Mutations in a minibinder against a bacterial NIPSNAP domain-containing protein

The target is a bacterial NIPSNAP domain-containing protein, or possibly one domain of it: MIVEQRDYLLRPGAAAHYVRLWEEYGREPQVRILGNLLGCWTTEVGDLNTLVYFWGFESLEDRAERRAVLAGDEAFASFRGHVRDLLVRQTNRLLVPAGTRTPAGRS

The starting design is a helical minibinder of 81 residues: GDEEKIERIKREVAEEIERLREAAERGEAEMKDAAEAGKRLRERARETISDPELKKALAKSIVVTFAFFYDEMENLLFEHK

Predicted complex (target, then binder):
Amino acid sequence: MIVEQRDYLLRPGAAAHYVRLWEEYGREPQVRILGNLLGCWTTEVGDLNTLVYFWGFESLEDRAERRAVLAGDEAFASFRGHVRDLLVRQTNRLLVPAGTRTPAGRS
Amino acid sequence: GDEEKIERIKREVAEEIERLREAAERGEAEMKDAAEAGKRLRERARETISDPELKKALAKSIVVTFAFFYDEMENLLFEHK
Repeated sequence: MIVEQRDYLLRPGAAAHYVRLWEEYGREPQVRILGNLLGCWTTEVGDLNTLVYFWGFESLEDRAERRAVLAGDEAFASFRGHVRDLLVRQTNRLLVPAGTRTPAGRS
Repeated sequence: GDEEKIERIKREVAEEIERLREAAERGEAEMKDAAEAGKRLRERARETISDPELKKALAKSIVVTFAFFYDEMENLLFEHK
């Protein structure tokens, strides 16, 4: 499994508003198309005004195919329109397992 | 053979990405333009390449290349809103 961390730098004070818009307009198309949302966090300390999403994929090819579908999805494009003025920048990194033992039983 | 056609299509992918990048830098492109271009180029690979395994490999290479470009393009569009 490959994990993608996506960091969204937002305008000061915009995180709660972004999350509300995402829950209403973005979650359904994004989860339907990308398939495996692992979680979403916001920064408490450090680089403030940042949302962090983690997504799971079977492979780089799986991710590429799902991202191609998402790029053309009209519902997600509508969500992009709702949040465009809240976003400053986004970055990502693609992660592979480090080989450590997986924590037991967590959901 | 197919090797020349593969190299031609790879050049076309690079040229289309550069065209889209320049358009996005001017605020004249949307994510759907990149998605449509990627789809068109994958279809072109399917129509042009005879060997089924090379056809599949090229189409996969195109979708991966465009996936990296989608991330770049989203940031360009934020900078020029």

The site has a helical side and a strand side. On the helical side, the target's A64, A68 and A71 form a strip of small side chains bordered by charged ones, including E61, R63 and R67, with R80 nearby. On the strand side are the target's E4 and R6 and a stretch running from the loop residue L87 to L94. The binder meets this surface mainly with its third helix, from K60 to F78, while its second helix contributes M31 and A35.

All structures and effects on binding here are computed rather than measured, and each outcome reflects how a structure prediction model rated the interface. Every candidate makes one mutation in the baseline, meaning the best design up to that point, and is compared with it.

K81R changes the binder's C-terminal residue, and computed binding goes up. The lysine sits near the target's R11, an unfavorable pairing of positive charges. The arginine instead rests against the target's R84 and hydrogen bonds to the target backbone at L87, while the binder's F78 picks up a contact with the target's R89. Since the charge is unchanged, the gain probably comes from arginine's longer reach and its flat guanidinium group, rich in hydrogen bond donors. K81R is carried forward.

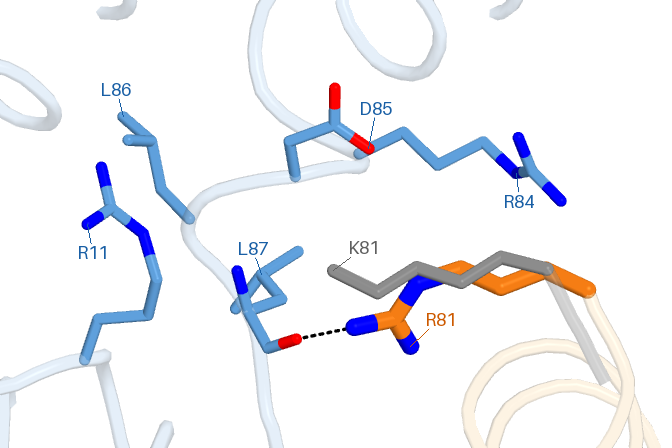
K81R is shown with the old side chain in gray, the new one in orange and target residues, including R11, R84 and L87, in blue. Here and below, any dashes link polar atoms that lie close in one sampled model; only those that persist from model to model count as bonds in the text.

R81Y puts an aromatic ring at the same position and gives a much poorer predicted binder. The tyrosine still lies against the target's R84, but the hydrogen bond to the target backbone at L87 is gone. This suggests that touching the target is not enough here, and that a hydroxyl on a rigid ring cannot stand in for arginine's donors. The baseline keeps R81.

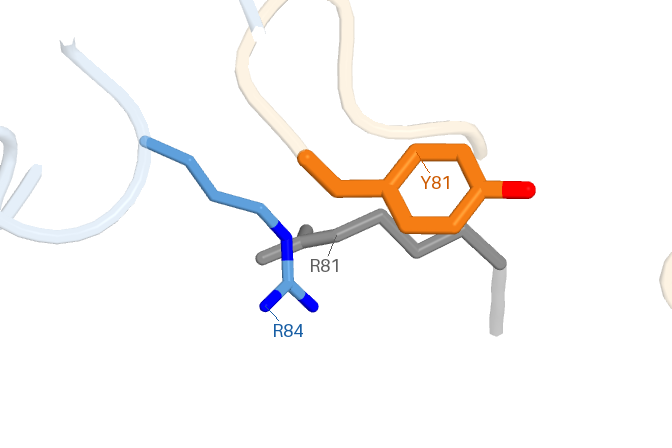
R81Y appears beside the target's R84, with the old binder laid onto the new pose.

F78L, near the end of the binder's third helix, comes out far ahead in the prediction. The phenylalanine spreads across the target's L87, V88, R89 and Q90, whereas the leucine in this model touches only L87. A smaller footprint does not by itself explain so large a gain. One possibility is that leucine stays hydrophobic while fitting more easily than a broad ring. F78L joins K81R in the baseline.

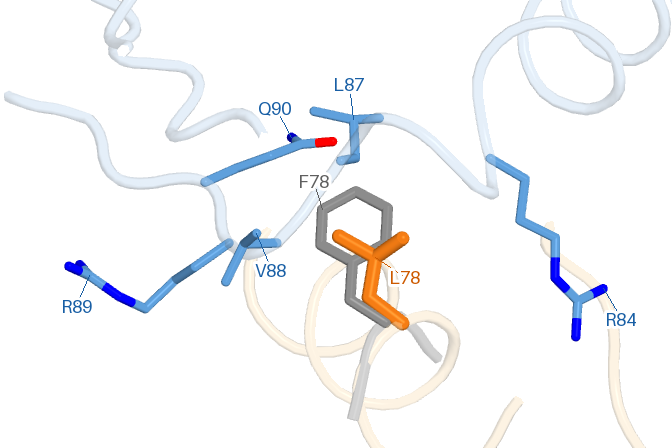
F78L is shown with the target's R84 and L87 through Q90.

With K32R in the binder's second helix, the modelled interaction gets much weaker. The lysine only grazes the target's A71, and the arginine presses against it more fully. Other contacts rearrange: the binder's A35 moves from the target's A71 to A68, and the binder's V63 leaves the target's A64 and E65 for L60 and E61. The new contact seems to come at the cost of the binder's seating along the target helix. K32 stays.

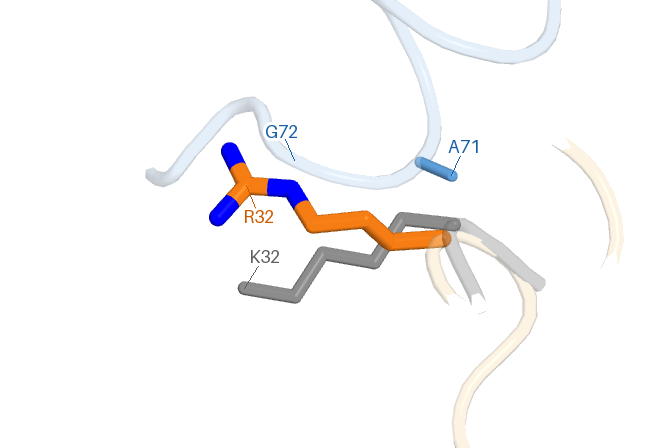
K32R is drawn near the target's A71 and G72, with the old binder superimposed on the new pose.

M31Y, one position earlier in that helix, sends computed binding sharply down. In the current baseline the methionine just brushes the target's A71. The tyrosine variant cannot be placed reliably on the target, so there are no trustworthy contacts to explain the loss. The baseline keeps M31.

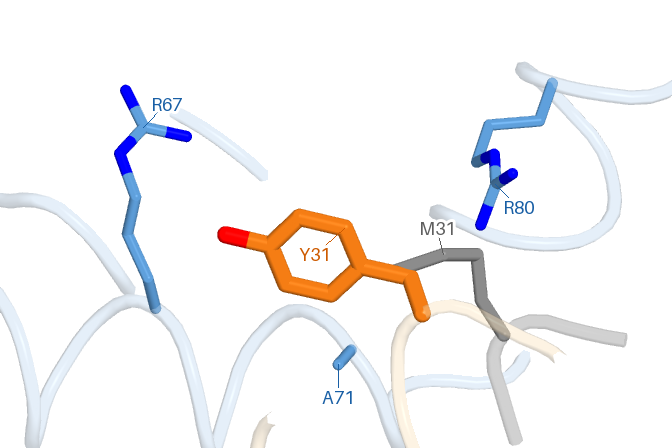
M31Y is shown with the target's R67, A71 and R80.

A67S adds a hydroxyl in the middle of the binder's third helix, and the result is a better predicted binder. The serine preserves alanine's contact with the target's A64 and adds a hydrogen bond to the target's R63. The binder's V64 now also reaches the target's A64, and the binder's F68 meets the target's L94. Farther off, a close approach of like charges between the binder's R81 and the target's R84 disappears. Serine plausibly suits this spot because it offers a polar partner while taking up little extra room. The baseline now carries K81R, F78L and A67S.

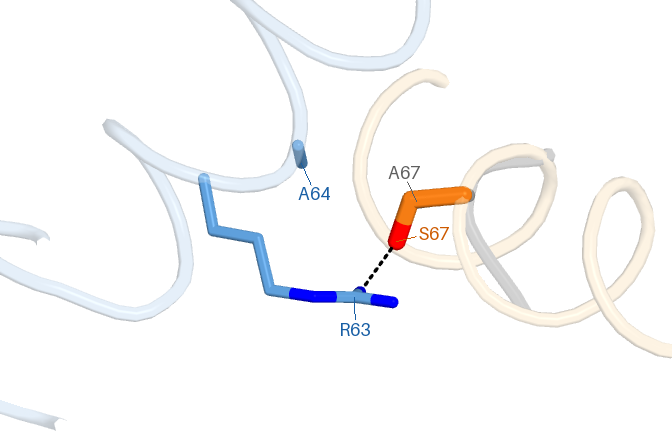
A67S appears next to the target's R63 and A64.

M31Y, made this time in the baseline containing S67, comes out far behind in the prediction. Here the methionine lies against the target's R80, and the tyrosine touches both that residue and the target's A71. The binder's E74 also gains a contact with the target's Q90, and the binder's R81 a hydrogen bond to the target backbone at R84. These added contacts do not account for the drop, but the same outcome in two backgrounds argues against tyrosine at this position.

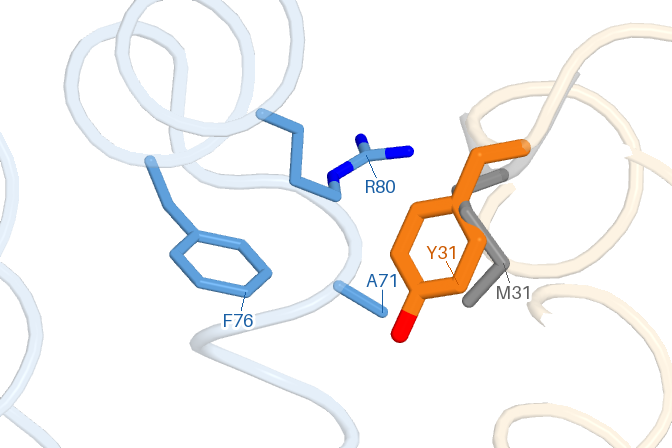
M31Y is shown with the target's A71, F76 and R80.

F68L trims a hydrophobic side chain on the binder's third helix, and this candidate is expected to be a weaker binder. The phenylalanine reaches the target's L94, while the leucine makes no consistent contact with the target. The ring's length is probably needed to span the gap. The same substitution is favored at binder position 78, so the choice between these two residues depends on the local geometry. F68 stays.

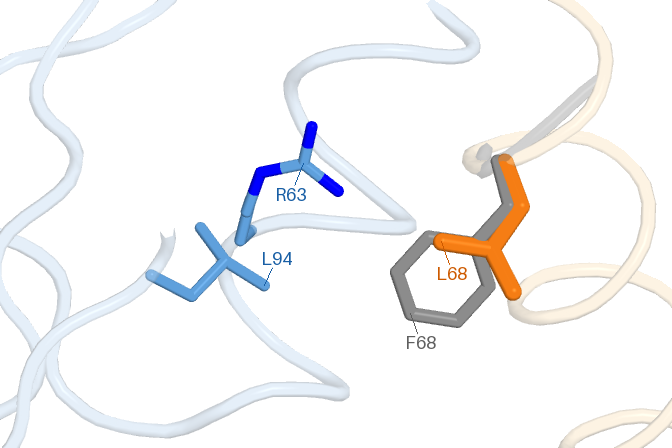
F68L is drawn with the target's R63 and L94.

E74Y replaces an acidic residue on the binder's third helix with an aromatic one, and computed binding goes down. The glutamate forms a salt bridge with the target's R80. The tyrosine gives that up and instead lies against the target's R80, L87 and Q90. The binder's D71 gains a hydrogen bond to the target's Q90, but the binder's L78 loses a contact with the target's R89 that it has in this baseline. Broader packing apparently fails to repay the lost charge pair, and E74 is retained.

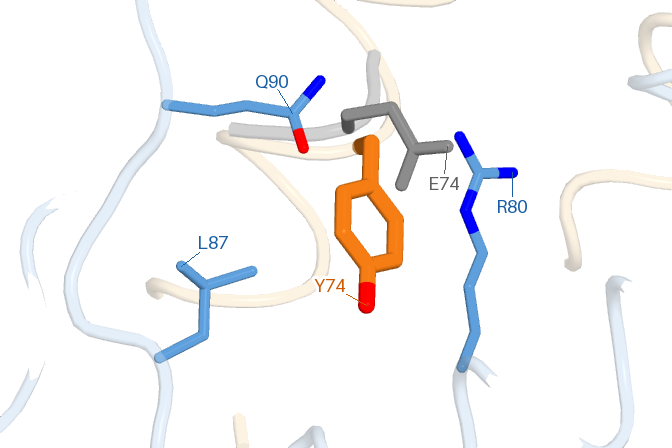
E74Y is shown among the target's R80, L87 and Q90.

A35Y, in the binder's second helix, makes a far poorer predicted binder. The alanine sits against the target's A71. The tyrosine covers both A71 and G72 of the target, while the binder's L78 loses touch with the target's R89. Alanine and glycine let a neighboring helix come very close, so a large ring may act as a wedge here, although the contacts do not show that directly. The baseline keeps A35.

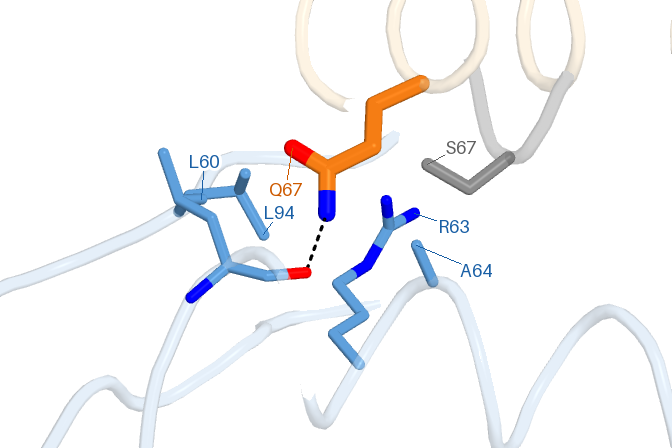
A35Y appears with the target's A68, A71 and G72.

With L78Y near the end of the binder's third helix, the modelled interaction gets weaker. The leucine touches the target's L87 and R89, and the tyrosine keeps only L87. The binder's E74 gains a contact with the target's Q90, but the binder's N75 parts from the target's R89 and the binder's R81 loses its backbone hydrogen bond. Both aromatic residues seen at position 78 trail leucine, which suggests that a ring fits awkwardly in this corner. L78 stays.

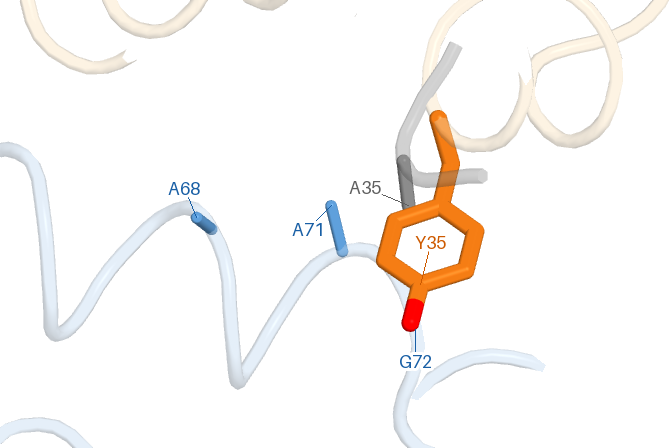
L78Y is shown with the target's R80, R84 and L87 through Q90.

R81F, at the binder's C-terminus, is expected to give a much weaker binder. Like tyrosine, phenylalanine keeps the contact with the target's R84 and loses the hydrogen bond to the target backbone at L87. The binder's V64 also comes away from the target's A64. Of the four residues seen at position 81, only arginine makes that hydrogen bond, a likely reason for its advantage. R81 is retained.

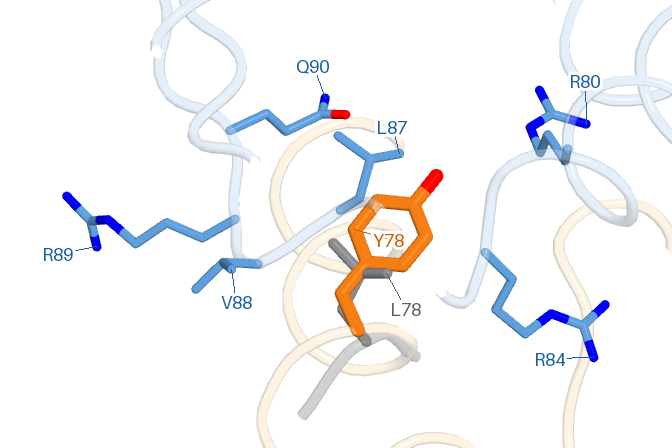
R81F is drawn beside the target's R84, L87 and V88.

Y70R exchanges a ring for a positive charge in the binder's third helix, and computed binding falls steeply. The tyrosine lies across the target's R67, A68 and A71. Of these the arginine keeps only A68, adding a hydrogen bond to the target backbone at A64. The binder's E74 gains a salt bridge with the target's R6 and a hydrogen bond to its Q90, while the binder's V64 loses the target's A64. The new polar contacts seem a poor substitute for a flat ring covering the alanine strip, and a positive charge may be unwelcome near the target's R67. Y70 stays.

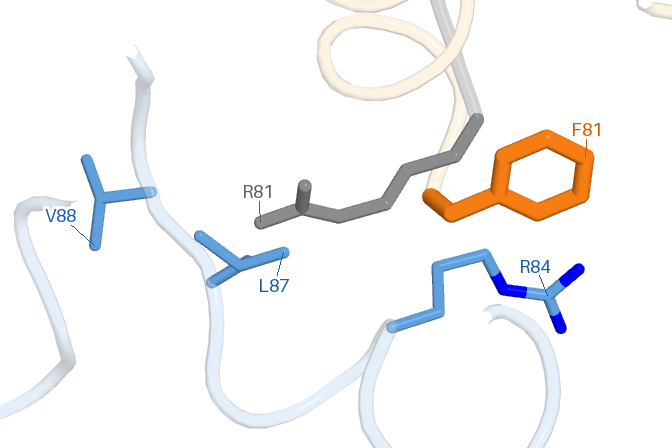
Y70R is shown with the target's A64, R67, A68 and A71.

S67Q lengthens the polar side chain in the middle of the binder's third helix and comes out far behind in the prediction. The serine fits against the target's A64 and hydrogen bonds to its R63. With glutamine the model settles on no dependable arrangement of the complex, so crowding is a reasonable guess but cannot be read from contacts. The baseline keeps S67.

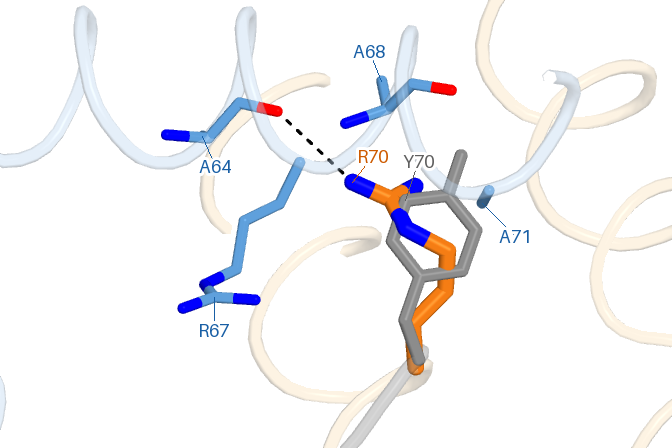
S67Q appears with the target's L60, R63, A64 and L94.

S67W places the largest side chain at that position, and the modelled interaction gets far weaker. The tryptophan touches the target's R63, N92, R93 and L94, but serine's hydrogen bond and its contact with the target's A64 are lost, and the whole binder shifts. Its A35 slides from the target's A71 to A68, and its K60 loses the salt bridge and packing with the target's E61. In return, the binder's V63 meets the target's L60 and the binder's E74 pairs with the target's R6. The ring appears to find room only by displacing the binder, and the mutation is dropped.

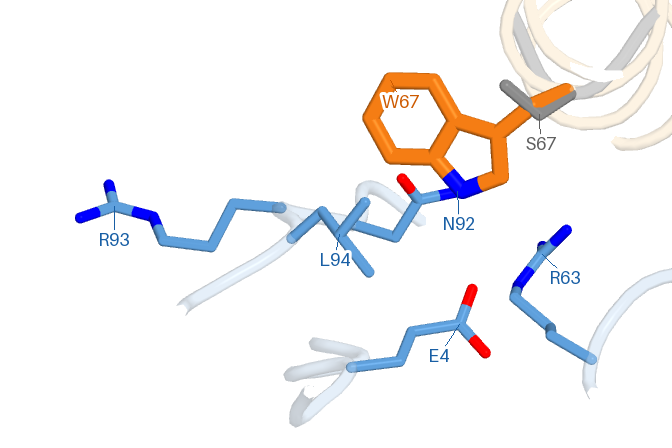
S67W is shown with the target's E4, R63, N92, R93 and L94, with the old binder laid onto the new pose.

S67M, a flexible hydrophobic replacement at the same place, yields a much poorer predicted binder. Methionine has no hydroxyl to offer the target's R63, and the placement of this candidate is too uncertain for its contacts to be interpreted. Glutamine, tryptophan and methionine differ in chemistry but are all much larger than alanine or serine, which points to size as the shared problem. S67 stays.

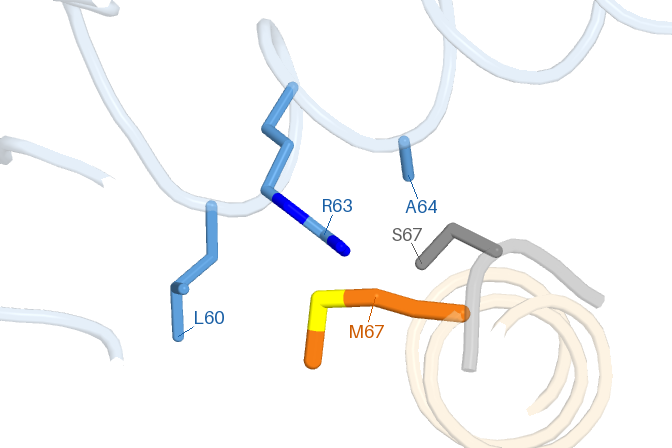
S67M is drawn with the target's L60, R63 and A64.

K60N shortens and neutralizes a side chain early in the binder's third helix, and computed binding goes down by a wide margin. The lysine lies along the target's E61 and forms a salt bridge with it, whereas the asparagine holds no stable contact. The binder's R46 takes over the pairing with E61, the binder's V63 moves from the target's A64 and E65 to L60, and the binder's A35 moves from the target's A71 to A68. Since the replacement salt bridge does not rescue the prediction, K60 may help align the binder as well as supply a charge. K60 is retained.

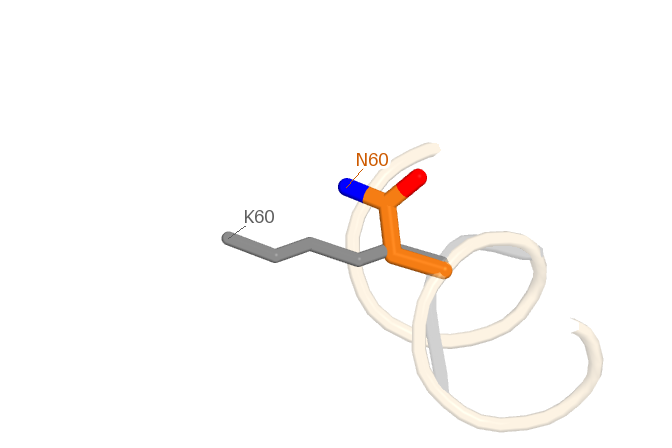
K60N is shown with the old binder superimposed on the new pose and no target residue near enough to draw.

The best design overall carries A67S, F78L and K81R. It is a far better predicted binder than the start, and its interface is modelled with confidence.

Its sequence is: GDEEKIERIKREVAEEIERLREAAERGEAEMKDAAEAGKRLRERARETISDPELKKALAKSIVVTFSFFYDEMENLLLEHR

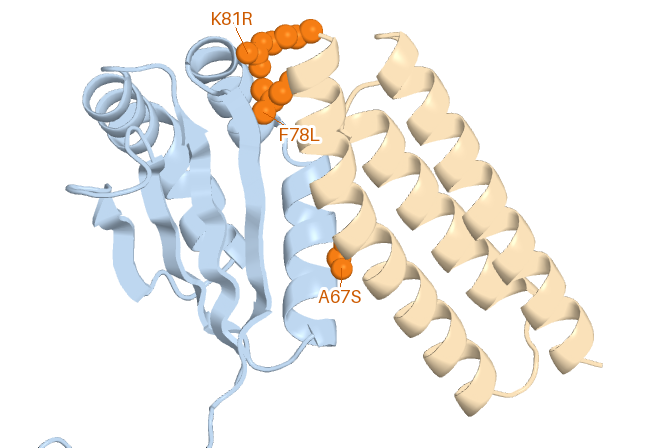
The whole final complex is shown with the target in pale blue, the binder in pale orange and the side chains changed by A67S, F78L and K81R as orange spheres.

The predictions favor a binder whose third helix lies close against both sides of the site. On the helical side, they favor lysine at binder position 60 to pair with the target's E61, and tyrosine at 70 to cover the target's R67, A68 and A71. Binder position 67 calls for a small residue, with serine best among those tried, hydrogen bonding to the target's R63. On the binder's second helix, M31, K32 and A35 each fare better than the bulkier replacement tried.

Toward the strands, the predictions favor phenylalanine at binder position 68 to reach the target's L94, glutamate at 74 to pair with the target's R80, leucine at 78 against the target's L87 and R89, and arginine at 81 to hydrogen bond to the target backbone at L87. The binder's D71 forms salt bridges with the target's R6 and R63, the binder's N75 hydrogen bonds to the target backbone at Q90, and the binder's V63 and V64 meet the target's A64. These four are never mutated, so their value is inferred from contacts alone.

The predictions disfavor large side chains at binder position 67, tyrosine at 31 or 35, aromatic rings at 78 or 81, loss of the rings at 68 or 70, and loss of the charges at 60 or 74. Several candidates touch more of the target and still fall behind, so what this surface appears to reward is a side chain that fits its space and leaves the neighboring salt bridges and hydrogen bonds in place.